Biochemist: The target is the bacterial integrating conjugative element protein PilL, of the PFGI-1 class.

Target sequence: MRNMLSKALCALLLIPAMSFAQDLSTPKPYIIDPLALYARTVYPEDVTTVGEAIRYLLEPTGYQLVTAYPAPSDAISLVNQRIPPIAKVHRTMPVIDAVQLLIGLDNWVVIDRNHKLISVSEKKS

Starting nanobody, numbered sequentially like the target: QLQLVESGGGLVQAGGSMRLSCAASRNIEYFIVGWHRQAPGKQRELVAKILIEATSYADSVKGRFTISRDNTKNTVYLQMNSLKVEDTAVYYCAAKRSGIRDAYWGQGTQVTVSS

Here is the predicted structure of the unmutated complex.
Amino acid sequence: MRNMLSKALCALLLIPAMSFAQDLSTPKPYIIDPLALYARTVYPEDVTTVGEAIRYLLEPTGYQLVTAYPAPSDAISLVNQRIPPIAKVHRTMPVIDAVQLLIGLDNWVVIDRNHKLISVSEKKS
Amino acid sequence: QLQLVESGGGLVQAGGSMRLSCAASRNIEYFIVGWHRQAPGKQRELVAKILIEATSYADSVKGRFTISRDNTKNTVYLQMNSLKVEDTAVYYCAAKRSGIRDAYWGQGTQVTVSS
């Protein structure tokens, strides 16, 4: 003997769905290089080294400054230098160019775009 | 694409002055722009470079050469003073972005310093 009917089918008042729908057709940003975004070269008072300034600039970009493996072995010496005066002039400029100014024109910026990593290296040959 | 055209080369006596120009086909404000030179039988060497207001010079030209830019003309200059016979070379303009290894190159302009 089957008891079929202890459930009232409450096809009751459904509260209308609110508008939590995400817009899945939202266009993706055309800017695919966060390092080309503009930043102000105004550093807080407690930011005094090249490495601290680079980390400050990279904060909104999703890039990480790395100075240990797999970074170039001379990255540590570059990032521990004092911020050079020319990099302290207040400008609005691309993040990547501000990093280049911080380390000097004779040194290289090293980029891994797949993992969003930045490091620095002394000029070779 | 970026095109670079050098001009201003020619023949000059030792101790003289000359200004080279590198005209770009579009805005180069955020490019690293450099002058390189290659003497006969020698490797190409960096002479000077500029990004924004920051400059760097080879030791052999410090105090004699000045790199500068005019962004309204998309042009970078090399002012060469106190020229020596050993400054005789083909001078090339090159431009690249920070973090990019490959550069755009001009065709070069001959500078000949006679004694």

Structural biologist: Every structure and outcome here is a computational prediction of the interface, with no laboratory measurement behind it.

Biochemist: With the starting nanobody as the reference, how does Ile50Phe in CDR2 fare?

Structural biologist: It scores below the reference and is set aside. The binder's Ile50 only grazes target Leu105, and with phenylalanine there, the nanobody cannot be placed reliably on the target. The larger, rigid ring may disturb the neighbouring CDR2 residues, but so faint a contact does not explain the result.

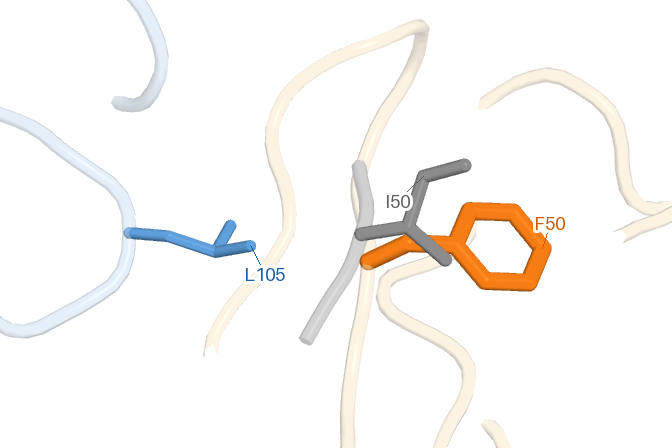
Ile50Phe is shown beside target Leu105, with the old side chain in gray, the new one in orange and the target in blue. Dashes in these pictures mark polar contacts in a single prediction; only those that persist from model to model count as bonds in the text.

Biochemist: What about Glu53Ile, which trades a charge for a hydrocarbon in the same loop?

Structural biologist: It scores about level with the reference, so Glu53 stays. The glutamate forms a salt bridge with target Arg91, whereas isoleucine rests against target Ile86 and Val89. The new hydrophobic contact plausibly makes up for the lost charge pair.

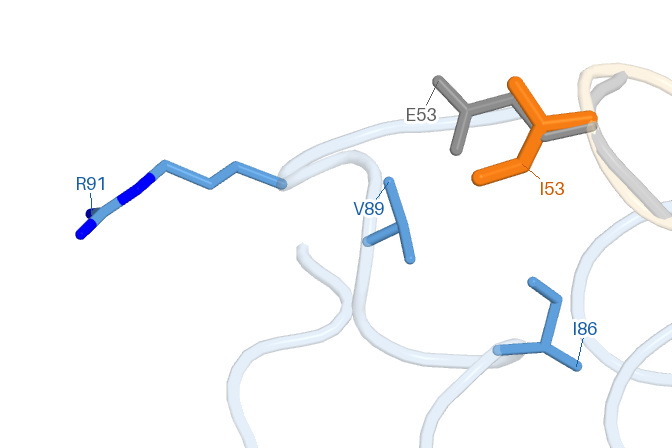
Glu53Ile is shown with target Ile86, Val89 and Arg91.

Biochemist: Over in CDR3, what does Ser98Phe do?

Structural biologist: That design is a far poorer predicted binder, and serine is kept. Ser98 lies against target Ile96 and hydrogen bonds to target Asp97, both in a helix. The phenylalanine design yields no dependable arrangement of the complex. I infer that the ring is too bulky for this spot, and it has no hydroxyl to offer the aspartate.

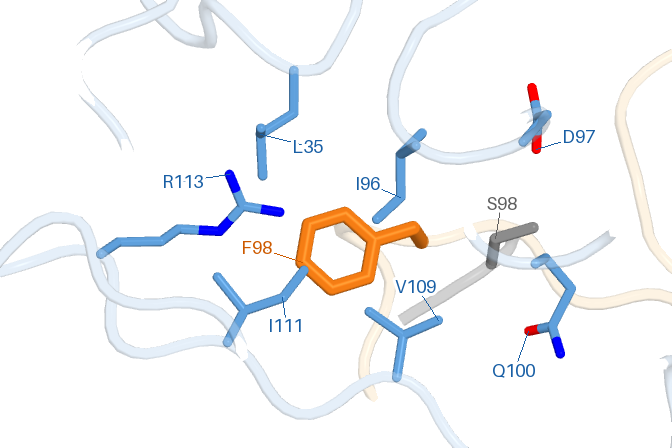
Ser98Phe is laid onto the earlier design's pose, among target Leu35, Ile96, Asp97, Gln100, Val109, Ile111 and Arg113.

Biochemist: And Leu51Ala, back in CDR2?

Structural biologist: It underperforms in silico by a wide margin, so the reference stands. Leu51 nestles against target Gln100, Leu101 and Leu105, and with alanine the prediction fails to settle on a trustworthy pose. A lone methyl group probably cannot cover that largely nonpolar patch as the longer leucine does.

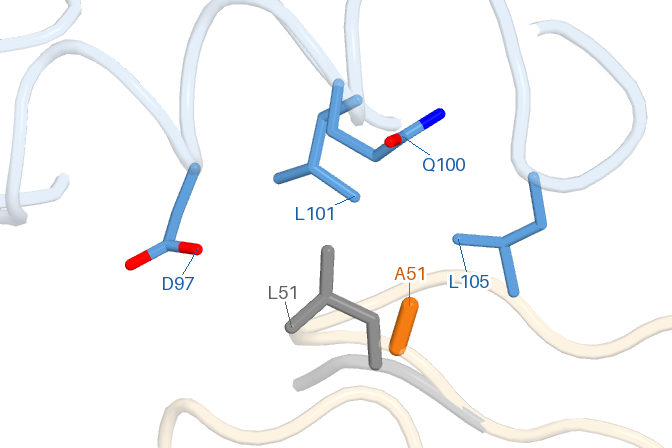
Leu51Ala is overlaid on the earlier design's pose, with target Asp97, Gln100, Leu101 and Leu105.

Biochemist: How does Ser56Lys, also in CDR2, compare?

Structural biologist: It scores above the reference and takes its place. Ser56 hydrogen bonds to Asp106, in a target loop. Lysine forms a salt bridge with that aspartate and also lies along it and target Leu105. The gain likely comes from a side chain that suits both neighbours, with a positive tip for the carboxylate and a hydrocarbon stem for the leucine.

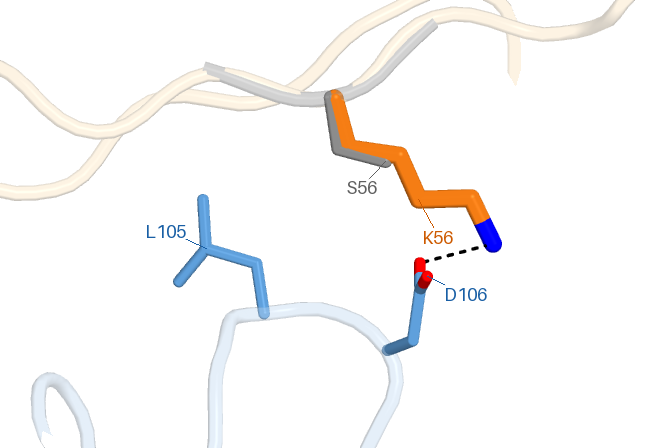
Ser56Lys is shown with target Leu105 and Asp106, with the old binder laid onto the new pose.

Biochemist: With Lys56 in place, what comes of Ile100Leu in CDR3?

Structural biologist: It is a poorer predicted binder and is dropped. The binder's Ile100 has no consistent contact with the target, and leucine merely brushes target Arg113. These contacts do not account for the decline, although moving the side chain's branch point could alter the loop's preferred shape.

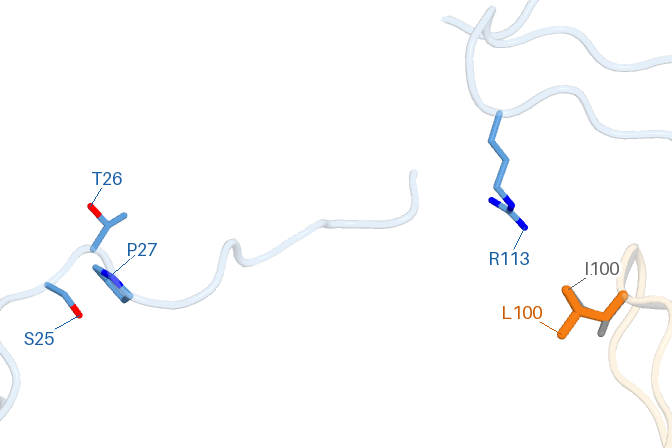
Ile100Leu is shown with target Ser25, Thr26, Pro27 and Arg113.

Biochemist: What happens with Ser98Pro in that loop?

Structural biologist: The design scores far below the reference, so Ser98 remains. In the reference, serine fits against target Ile96, Asp97 and Gln100 and hydrogen bonds to the aspartate. With proline, the nanobody's placement becomes uncertain. Proline is compact, but it restricts the backbone and has neither a hydroxyl nor a backbone NH to donate. Taken with the phenylalanine result, this suggests that the position needs hydrogen bonding as well as a close fit.

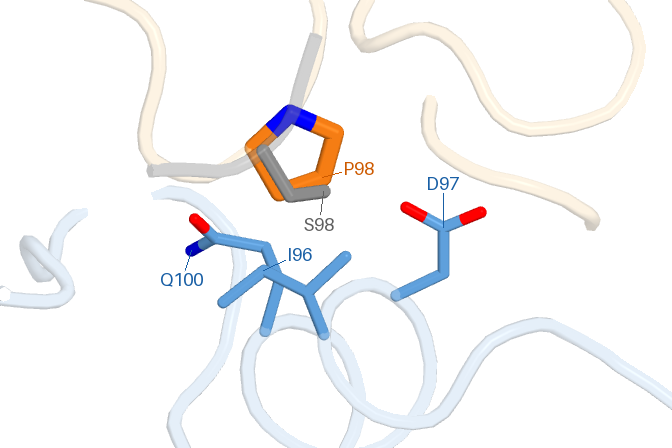
Ser98Pro is shown with target Ile96, Asp97 and Gln100.

Biochemist: What is the outcome for Ala54Val in CDR2?

Structural biologist: It underperforms heavily in silico, and alanine is retained. Ala54 touches target Leu105, and valine keeps that contact while also reaching target Ile86 and Leu101. The contacts alone do not explain the loss. One possibility is that the branched side chain crowds the patch that the binder's Leu51 also occupies, since touching more of a target need not mean fitting it better.

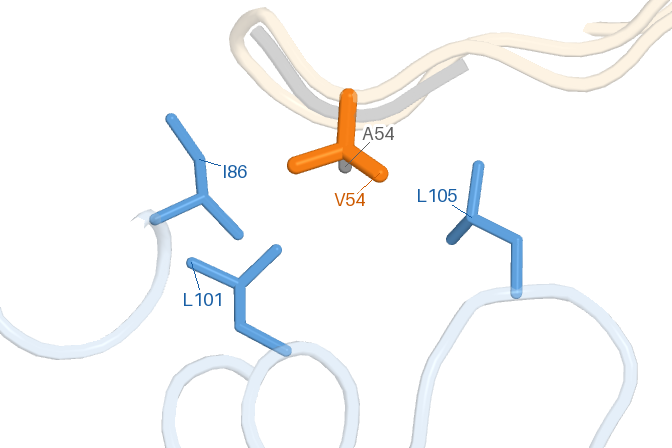
Ala54Val is shown with target Ile86, Leu101 and Leu105.

Biochemist: And the nearby replacement Ile52Leu?

Structural biologist: It comes out roughly even with the reference and is not adopted. Either isomer leans on target Arg91 and Met93, presumably supplying a similar nonpolar surface. Elsewhere, the binder's Lys96 gains contact with target Trp108, and its Arg101 with target Ser125, without a net benefit.

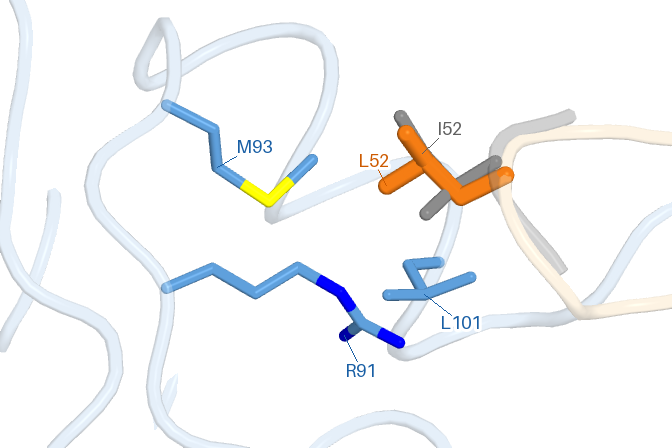
Ile52Leu is shown with target Arg91, Met93 and Leu101.

Biochemist: How about the reverse swap next door, Leu51Ile?

Structural biologist: That gives a much poorer predicted binder, so Leu51 stays. Isoleucine still meets target Gln100 and Leu105 but loses leucine's contact with target Leu101. It is similarly hydrophobic but branches closer to the backbone. Alongside the alanine result, this suggests that the patch calls for leucine's particular reach and shape.

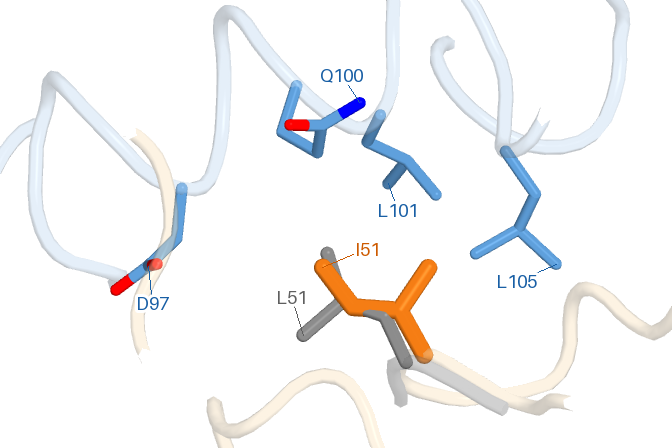
Leu51Ile is shown with target Asp97, Gln100, Leu101 and Leu105.

Biochemist: Turning to CDR1, how does Tyr30Phe do?

Structural biologist: It scores far above the reference and is carried forward with Lys56. Tyr30 sits against target Tyr38, Met93, Pro94 and Asp97. Phenylalanine keeps the contacts with Tyr38, Met93 and Pro94, on the target's strands, while the one with Asp97 drops out in this design. The replacement removes only a hydroxyl, so my inference is that this mostly nonpolar surface prefers a ring with no polar group to strip of water.

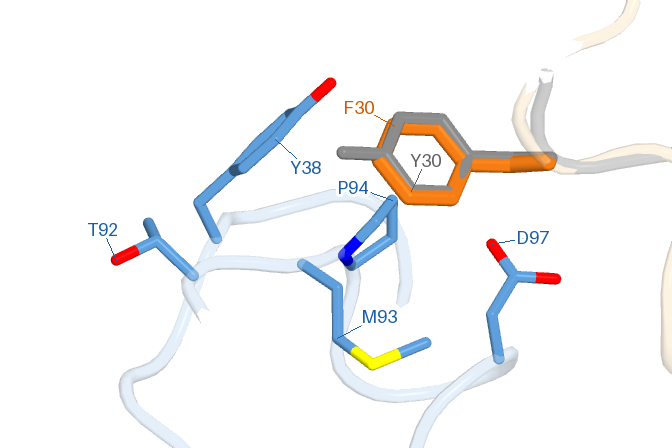
Tyr30Phe is shown with target Tyr38, Thr92, Met93, Pro94 and Asp97.

Biochemist: On that new reference, what does Lys96Arg in CDR3 do?

Structural biologist: It outperforms the reference in silico and succeeds it. The binder's Lys96 only skims target Trp108, whereas arginine settles against it. A flat, positively charged guanidinium group often pairs well with an aromatic ring, which may be the reason. The binder's Phe30 also picks up contact with target Asp97, and its Lys49 regains the salt bridge to target Asp106 seen in the starting design, so the benefit may be spread across the interface.

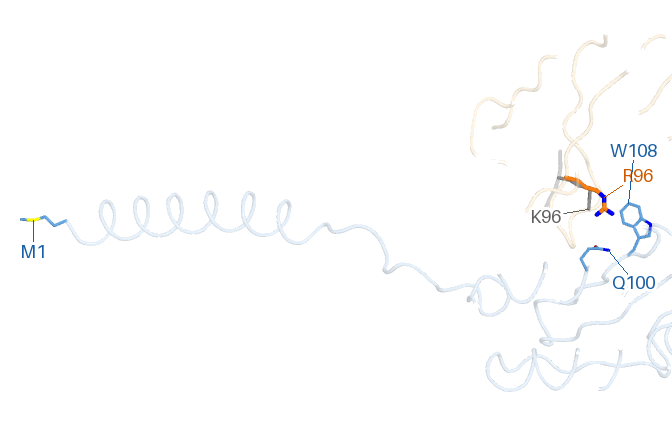
Lys96Arg is shown with target Met1, Gln100 and Trp108.

Biochemist: How does Ile52Leu fare now that Phe30 and Arg96 are present?

Structural biologist: Again it scores on a par with the reference, which keeps Ile52. Leucine meets target Arg91 and Met93 just as isoleucine does. In both backgrounds, this CDR2 position seems indifferent to where the side chain branches.

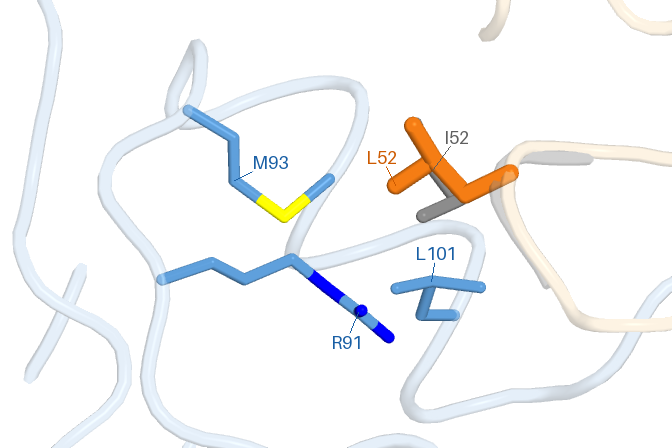
Ile52Leu is shown in this background with target Arg91, Met93 and Leu101.

Biochemist: And a smaller, polar residue there, Ile52Thr?

Structural biologist: The outcome is essentially unchanged, and the reference stands. Threonine gives up isoleucine's contacts with target Arg91 and Met93 and touches target His90 instead. The binder's Arg101 also comes close to target Lys124, a like charge. Since these shifts carry little net cost, the hydrophobic contact at position 52 appears dispensable.

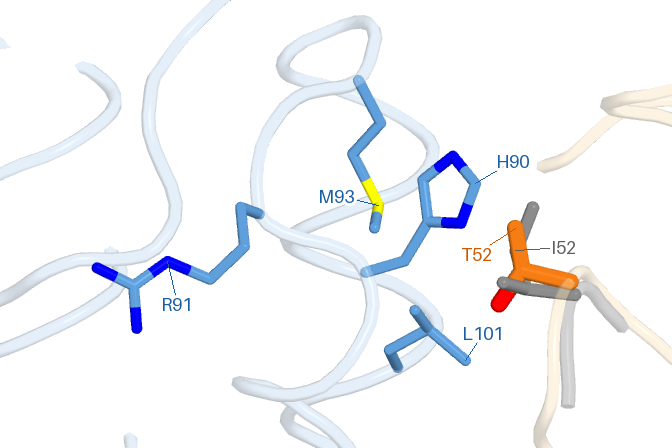
Ile52Thr is shown with target His90, Arg91, Met93 and Leu101.

Biochemist: What is the result of Arg97Ser in CDR3?

Structural biologist: It scores below the reference, so arginine is kept. The binder's Arg97 forms a salt bridge with the target's Asp97, while serine makes no lasting contact with the target. The binder's Ile32 gains contact with target Leu105, and its Ile52 with target Leu101, but these apparently do not repay the loss of the charge pair.

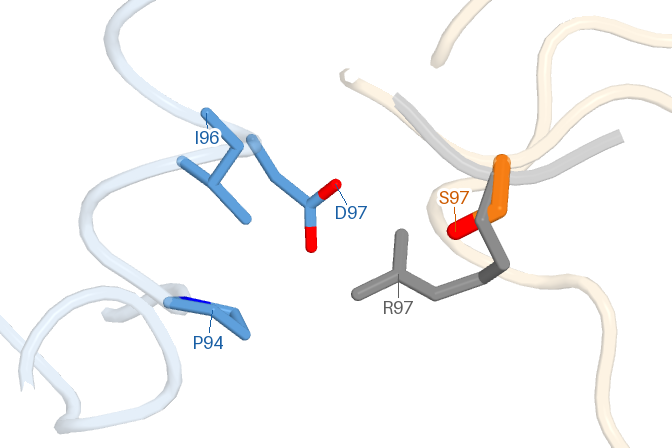
Arg97Ser is shown with target Pro94, Ile96 and Asp97.

Biochemist: And Arg101Pro, further along CDR3?

Structural biologist: It is about as good a predicted binder as the reference and is not taken up. The binder's Arg101 lies against Lys124 and Ser125 at the end of the target chain, and proline retains only the lysine contact. Removing a positive charge near that lysine may offset the lost contact, or the position may simply contribute little.

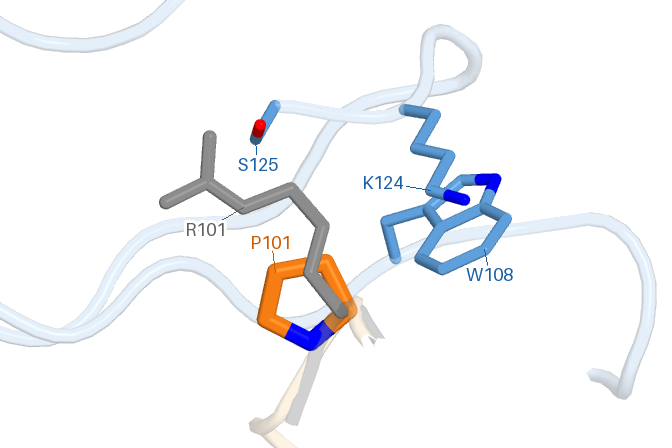
Arg101Pro is shown with target Trp108, Lys124 and Ser125.

Biochemist: Which design is best overall?

Structural biologist: The one combining Tyr30Phe, Ser56Lys and Lys96Arg. It scores far above the starting nanobody, and its interface is predicted with confidence.

Final sequence: QLQLVESGGGLVQAGGSMRLSCAASRNIEFFIVGWHRQAPGKQRELVAKILIEATKYADSVKGRFTISRDNTKNTVYLQMNSLKVEDTAVYYCAARRSGIRDAYWGQGTQVTVSS

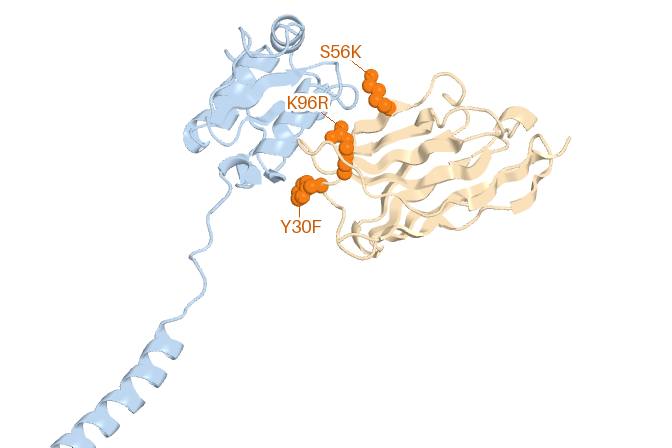
The whole final complex is shown with the target in pale blue, the binder in pale orange and the side chains changed by Tyr30Phe, Ser56Lys and Lys96Arg as orange spheres.

Biochemist: So what does this target want from a binder?

Structural biologist: The predictions favor closely fitted nonpolar side chains flanked by positive charges. That means phenylalanine at binder position 30 against target Tyr38, Met93 and Pro94, leucine at 51 against target Gln100, Leu101 and Leu105, and a small alanine at 54. Among the charges, the binder's Lys56 pairs with target Asp106, its Arg97 pairs with target Asp97, and its Arg96 rests on target Trp108. Binder position 98 suits a small hydrogen bond donor, serine, directed at target Asp97. The binder's Ile32 and Lys49 also take part in the modelled interface, though no replacement tests them.

Binder positions 52, 53 and 101 tolerate the replacements tried. The predictions disfavor shortening or rebranching the binder's Leu51, enlarging Ala54 to valine, putting phenylalanine or proline at 98, and trading Arg97 for serine. They also go against phenylalanine at 50 and leucine at 100, so even binder residues with little target contact are not necessarily free to change.